# Substitutions in a minibinder against a dienelactone hydrolase family protein

The target is a dienelactone hydrolase family protein from Burkholderiales: MKIIIATDIHGVNQQLRALFQDFGNEVTFLSPWHGDGSPYDNEQEAVAAFQADHGMEKYQQQIANEAGNAPTILIGFSVGATALWLYTASEQCHPQSRAHLYYGSRIRDHQHRIPRCQTKVVFAEHEASFQPADIVANITHVHVECSIIAGTHHGFMNPRSPNFREELARREVKYLSSLIQ

The starting design is a 70-residue minibinder: VPLKDIKDPEAREAAAAQIDEQIEALFEEWMKAKQAVADTEPGSPAGRRNRREFEFIQGILFSLVAEVGG

Folding the sequences together gives this model.
């Protein structure tokens, strides 16, 4: 089965590839940028540029192009998670796909969308911009599982984040790896 | 009203969309202000004015970006 990893605003890096090394050659890493990494000096500039350039719509289309008409395992982080949320709610999403969305903060702006496949949404407990519990309470579809991981901050799966939780991230990756088998 | 204080999902979505439009427009002004700093000597009166304007615009832009979250 095809596997897509939609990365956060920082894009793809070697540490992230190493975290998923056991997924083999079926994995495609997507970046919101033309290259692997962000061309901007810092996260604030990168996020501003992404939003100013219709980046979420473009990222959603990039995901759709990569997935094609095939059932796909969809894994996303931050802006990548939100782009996957929008993709899974579109006609282009194969119903046999599975989505695993980590701290997609802007999913809160698209709560009415209904994914067309089995979807798990995992929020960090501590978010600067919103209360994840409010979003979890609002998303009530039987095929969408929402949860919050206690003691975590945005970026807990990202090896380059100061919020990285290595043991937790490896447990989550091990769980995700079990879906491929 | 900050987005985090808007409890109605429909009102929150509309407010977030308005902020996204403001970010798009302000990013153009931010790019122009950044270029103006690059085009002027840092120690000159014009360079100092341009840097203050750039920092003012950047402060607003990054506040809006933080409001909608990444």
């Amino acid at each position: 089965m095809k596997i897509i990893i939609a990365t956060d605003i920082h894009g793809v890096n070697q540490q992230l590839r190493a975290l998923f090394q056991d997924f083999g050659n079926e994995v495609t890493f997507l970046s919101p940028w033309h290259g692997d990494g962000s061309p901007y000096d810092n996260e604030q500039e990168a996020v501003a540029a992404f939003q100013a350039d219709h980046g979420m719509e473009k990222y959603q289309q990039q995901i759709a192009n990569e997935a094609g008409n095939a059932p796909t395992i969809l894994i996303g982080f931050s802006v990548g998670a939100t782009a996957l949320w929008l993709y899974t709610a579109s006609e282009q999403c194969h119903p046999q796909s599975r989505a695993h969305l980590y701290y997609g903060s802007r999913i809160r702006d698209h709560q009415h969308r209904i994914p067309r496949c089995q979807t798990k949404v995992v929020f960090a407990e501590h978010e600067a911009s919103f209360q994840p519990a409010d979003i979890v309470a609002n998303i009530t579809h039987v095929h969408v599982e929402c949860s919050i991981i206690a003691g975590t901050h945005h970026g807990f799966m990202n090896p380059r984040s100061p919020n990285f939780r290595e043991e937790l991230a490896r447990r989550e990756v091990k769980y995700l790896s079990s879906l491929i088998q | 009203v900050p987005l985090k204080d808007i409890k109605d999902p429909e009102a929150r979505e509309a407010a977030a969309a308005q902020i996204d439009e403001q970010i798009e427009a302000l990013f153009e002004e931010w790019m122009k202000a950044k270029q103006a700093v690059a085009d002027t000597e840092p120690g000159s009166p014009a360079g100092r004015r341009n840097r203050r304007e750039f920092e003012f615009i950047q402060g607003i832009l990054f506040s809006l970006v933080a409001e909608v979250g990444g």

The binder's two helices lie against a target helix running from about Glu43 to Ala52. The site also takes in the target's His54, a polar stretch from Arg106 to Arg113, and nearby loops.

Every structure here is a model, and every effect on binding comes from computation rather than experiment. Each step makes one substitution in the reference, meaning the best design so far, and is compared with it.

## Along the target helix

Binder Glu24, in the first helix, rests against target Ala52 and hydrogen-bonds to His54. Does Glu24 to Arg compromise binding relative to the reference?

No, it is a predicted improvement, and Arg24 is carried forward. The arginine lies against target Ala52 and His54 and hydrogen-bonds to the backbone of Gln51. Its long side chain probably suits the end of this helix because it can donate a hydrogen bond to a backbone carbonyl, which glutamate cannot.

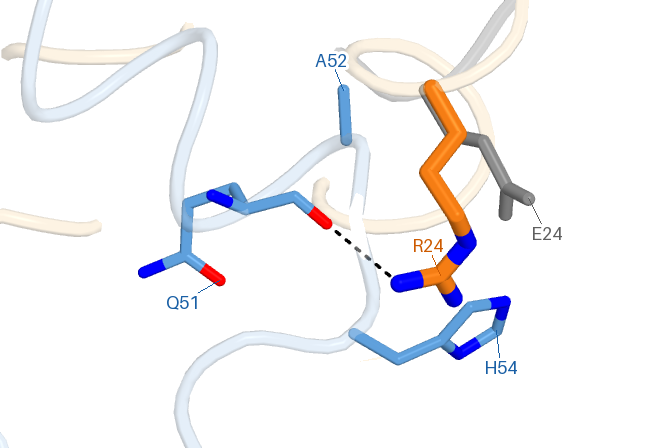
Binder Glu24 to Arg, with the old side chain in gray, the new one in orange, and target Gln51, Ala52 and His54 in blue. Dashes in these pictures mark polar contacts in a single prediction; a bond that most other predictions lack is treated as absent in the text.

Farther along the first helix, binder Lys34 forms a salt bridge with target Glu45. Is Lys34 to His positive, negative or neutral for affinity?

Most likely negative, by a large predicted margin, so Lys34 stays. The variant cannot be placed on the target with confidence, which leaves its contacts unknown. Histidine is shorter and mostly uncharged, so it plausibly fails to replace the salt bridge.

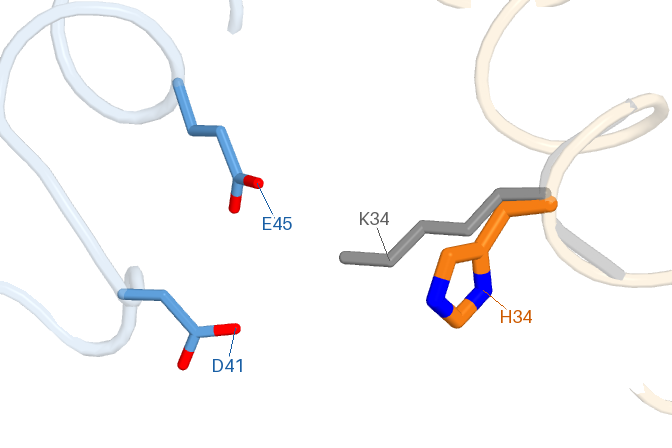
Binder Lys34 to His near target Asp41 and Glu45, with the variant laid onto the earlier design's pose.

## The binder's C-terminal end and second helix

Gly70, the binder's terminal residue, only grazes target Ser129. How would a version differing from the reference only by Gly70 to His compare in affinity?

Its predicted affinity is higher, and it becomes the reference. His70 sits against target Glu43 and Val47 and hydrogen-bonds to Glu43 and Ser78, while its backbone bonds to Ser78 and to the backbone of Val79. Elsewhere, binder Arg24 gains a hydrogen bond to target His54, and the backbone of binder Ala66 loses one to target Ser129. Replacing a flexible glycine may help settle the tail against the target, though this need not depend on histidine itself.

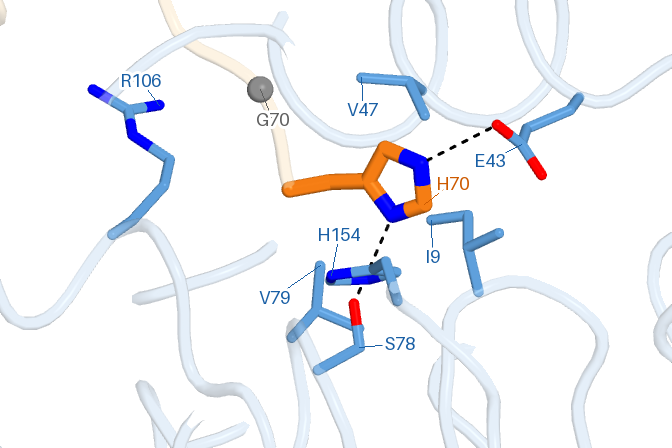
Binder Gly70 to His among target residues including Glu43, Val47, Ser78 and Val79, with the old binder laid onto the new pose.

Binder Phe62, in the second helix, lies across target Gln44 and Glu45. Is the Phe62 to Val variant worth pursuing for binding?

No, it is predicted to bind far worse, and Phe62 is retained. Valine touches target Gln44 but no longer reaches Glu45. New contacts, from binder Ile23 to target Ala48 and a salt bridge from binder Lys34 to target Asp41, do not compensate. The broad ring probably covers the carbon portions of Gln44 and Glu45 in a way that a small, branched side chain cannot.

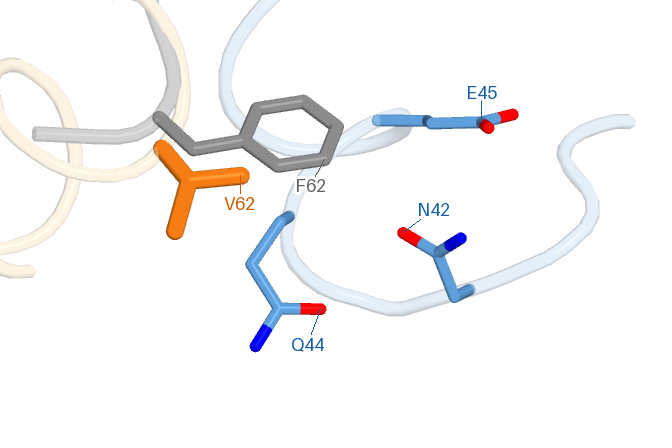
Binder Phe62 to Val beside target Asn42, Gln44 and Glu45.

Binder His70 contacts target Glu43, Val47, Ser78 and Val79. Does the binder hold the target better with His70 to Val?

No, predicted binding is about the same, and His70 stays. Valine gives up those contacts and leans on target His154, and the hydrogen bond from binder Arg24 to target His54 also goes. This suggests that the advantage over glycine comes from having a side chain, or a less flexible backbone, more than from particular hydrogen bonds.

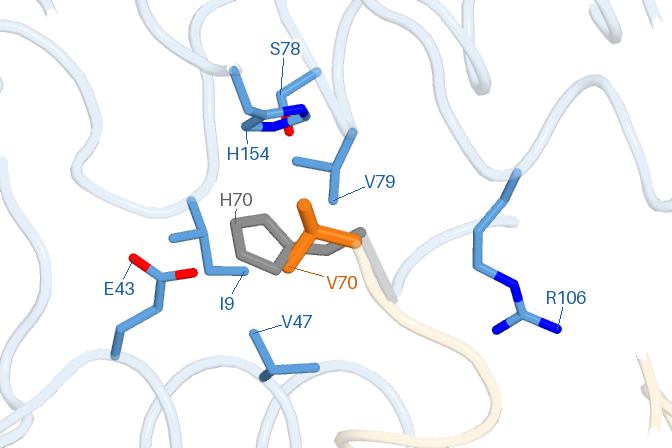
Binder His70 to Val, with target residues including Glu43, Val47, Ser78 and His154.

## The binder's N-terminal end and first helix

Binder Val1, in the opening loop, makes no lasting contact with the target. In what direction, if any, would Val1 to Gln move binding?

In neither direction: computed binding stays put, and so does the reference. Glutamine finds no steady partner either, which likely explains the indifference.

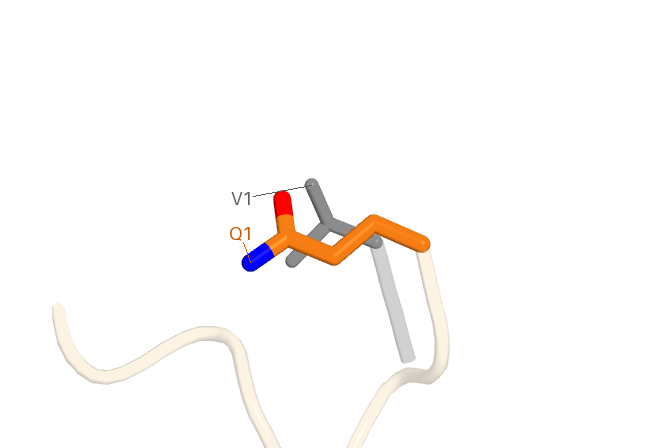
Binder Val1 to Gln, with no target residue close enough to be drawn.

Binder Glu13, in the first helix, touches target His110, hydrogen-bonds to His110 and His112, and forms a salt bridge with Arg113. Does Glu13 to Gln compromise binding?

No, it is predicted to match the reference, which keeps Glu13. Glutamine trades those contacts for a hydrogen bond to the backbone of target Asp109, and binder Arg24 loses its bond to target His54. The new bond may compensate, or the old ones may be worth little because water competes for the same groups.

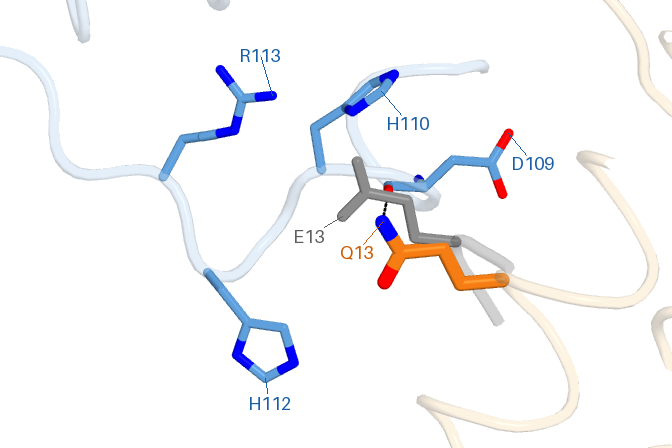
Binder Glu13 to Gln beside target Asp109, His110, His112 and Arg113.

Binder Phe27, in the first helix, covers target Ala48, Ala49 and Ala52. Does Phe27 to Asp rate as positive, negative or neutral for affinity?

Strongly negative, according to the prediction, and Phe27 remains. No reliable bound arrangement emerges for the variant. The alanines offer a low, nonpolar surface well suited to an aromatic ring. Aspartate would probably leave much of it uncovered and bring a charge with no partner there.

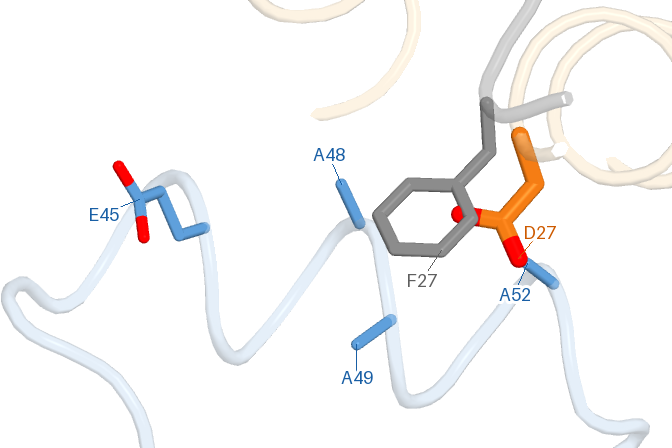
Binder Phe27 to Asp near target Glu45, Ala48, Ala49 and Ala52, with the variant laid onto the earlier design's pose.

Binder Arg12, early in the first helix, forms a salt bridge with target Asp109 and lies against Arg108, close to its positive charge. With Arg12 to Lys as the only difference, how would affinity compare?

It is expected to be roughly unchanged, so Arg12 is kept. Lysine still rests against the similarly charged target Arg108 but loses the salt bridge. That pairing apparently adds little in this patch of mixed charges.

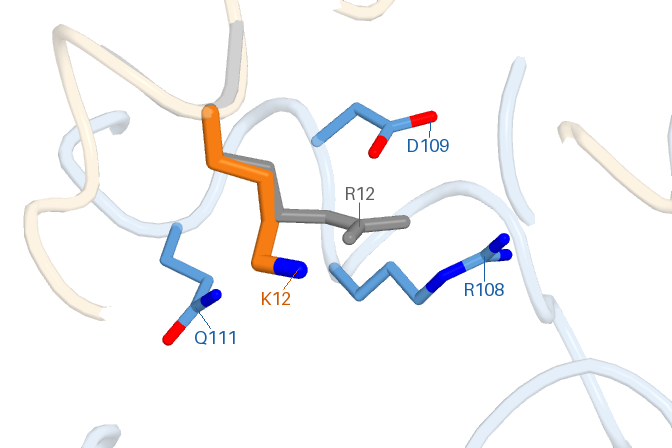
Binder Arg12 to Lys beside target Arg108, Asp109 and Gln111.

Binder Glu28, in the first helix, has no persistent contact with the target. Is the Glu28 to Pro variant worth pursuing?

Yes, it is predicted to bind better, and Pro28 joins the reference. Proline makes no steady target contact either, although binder Ile23 now settles against target Gln51. The contacts do not clearly explain the gain. Proline usually disturbs a helix, so a subtle change in shape is possible, but that is conjecture.

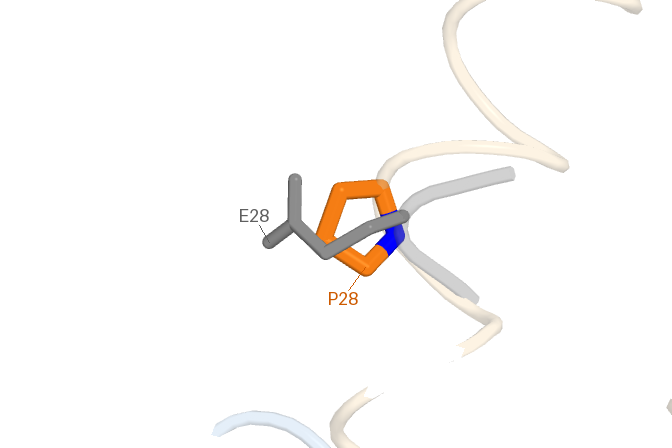
Binder Glu28 to Pro, with no target residue near enough to be shown.

## The second helix and its tail

Binder His70 hydrogen-bonds to target Glu43 and Ser78, touches Val47, and engages Ser78 and Val79 through its backbone. Does the binder bind better with His70 to Gln?

No, about the same in the model, and His70 stays. Glutamine preserves these contacts except for the side-chain hydrogen bond to target Ser78, which therefore seems dispensable.

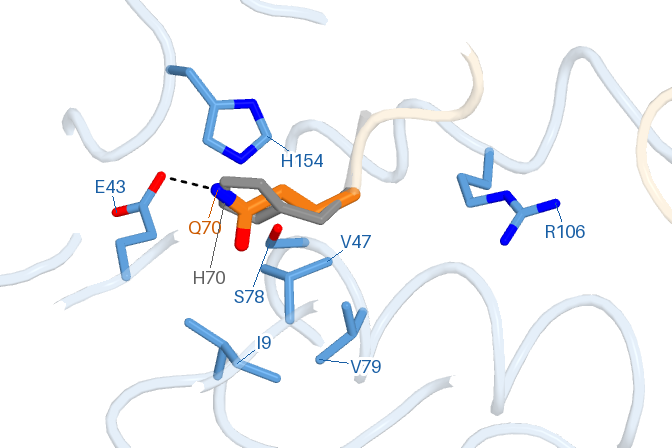
Binder His70 to Gln, with target residues including Glu43, Val47, Ser78 and Val79.

Binder Ala66, in the second helix, just brushes target Ser129. Which way, if any, would Ala66 to Leu move binding?

Predicted binding holds level, and Ala66 is retained. Leucine also only skims target Ser129, so its extra bulk seems to find nothing to fill. Binder Ile23 loses its contact with target Gln51 at no evident cost, which argues against that contact explaining the gain from Pro28.

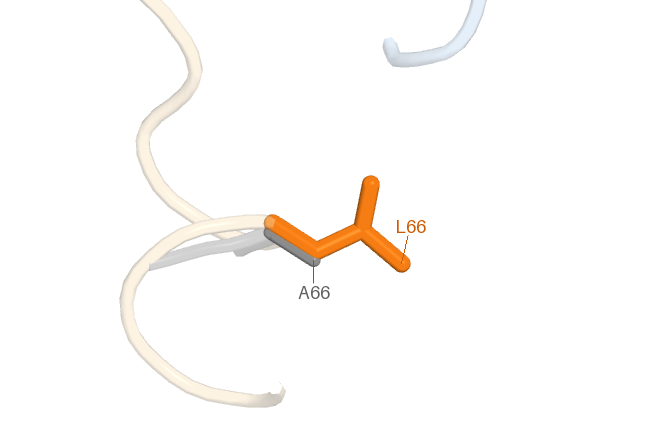
Binder Ala66 to Leu, with no target residue close enough to appear.

Next along that helix, binder Glu67 makes only glancing contact with target Arg108. Does Glu67 to Lys compromise binding?

No, the computed result matches the reference, which keeps Glu67. Lysine's contact with target Arg108 is just as marginal, probably too loose for the charge reversal to matter.

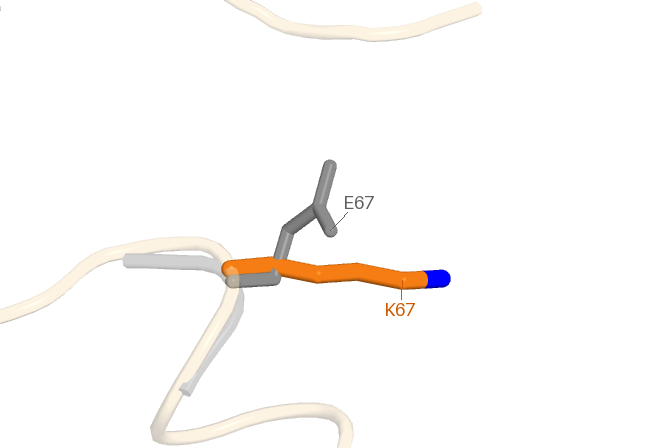
Binder Glu67 to Lys, with no target residue within drawing range.

Binder His70 sets its ring against target Glu43 and Val47, amid hydrogen bonds to Glu43, Ser78 and Val79. Is His70 to Phe positive, negative or neutral for affinity?

Most likely neutral, by prediction, so His70 remains. Phenylalanine keeps the packing and the backbone hydrogen bond to target Ser78 but drops the other bonds. With His, Val, Gln and Phe all faring alike, the simplest inference is that this position benefits mainly from the replacement of glycine.

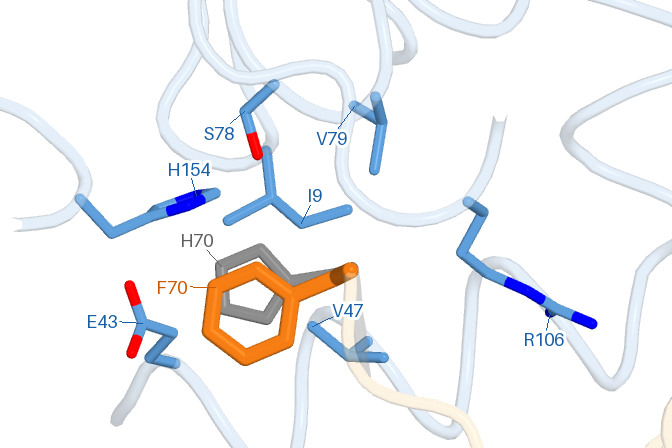
Binder His70 to Phe, with target residues including Glu43, Val47, Ser78 and Val79.

Binder Leu61, in the second helix, presses on target Ala48. How would a version differing only by Leu61 to His compare in affinity?

Its predicted affinity is far lower, and Leu61 stays. Histidine hardly reaches target Ala48, and binder Phe62 loses contact with target Glu45, although binder Trp30 now meets Ala48. A flat, polar ring probably fits against the alanine methyl group less well than leucine and unsettles the neighboring packing.

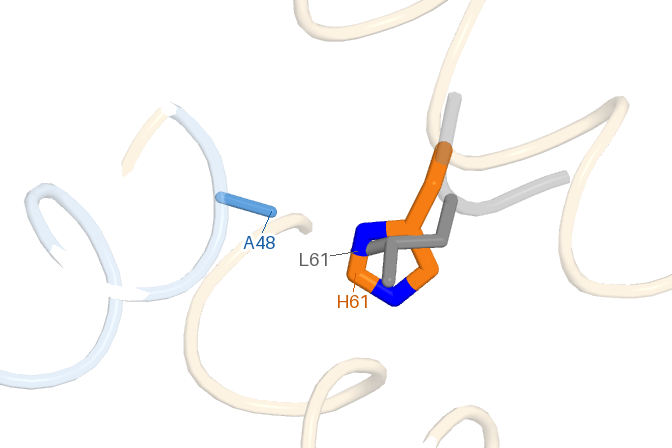
Binder Leu61 to His beside target Ala48.

## The whole interface

The best design overall combines Glu24 to Arg, Glu28 to Pro and Gly70 to His. It is predicted to bind far better than the start, and its interface is modelled with confidence.

Its sequence is: VPLKDIKDPEAREAAAAQIDEQIRALFPEWMKAKQAVADTEPGSPAGRRNRREFEFIQGILFSLVAEVGH

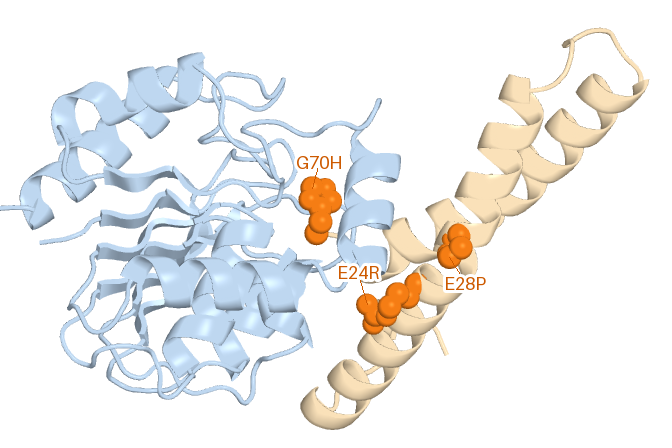
The whole final complex, with the target in pale blue, the binder in pale orange, and the substituted side chains Arg24, Pro28 and His70 as orange spheres.

What does this target want from a binder? The predictions favor large nonpolar side chains against its helix: binder Phe27 over target Ala48, Ala49 and Ala52, binder Leu61 on Ala48, and binder Phe62 across Gln44 and Glu45. They also favor long, positive side chains on either side of that patch, with binder Lys34 reaching target Asp41 and Glu45, and binder Arg24 reaching the backbone of target Gln51. Binder Asp20, Ile23, Trp30, Val65 and Val68 also make contact, but their importance is untested.

At binder position 70, the predictions prefer histidine to glycine and accept valine, glutamine or phenylalanine about equally. They favor proline over glutamate at 28 for unclear reasons, and tolerate the substitutions tried at 1, 12, 13, 66 and 67. The changes they most disfavor are putting a charged or polar group against the target's alanines, shrinking binder Phe62, and replacing binder Lys34 with a shorter, mostly neutral side chain.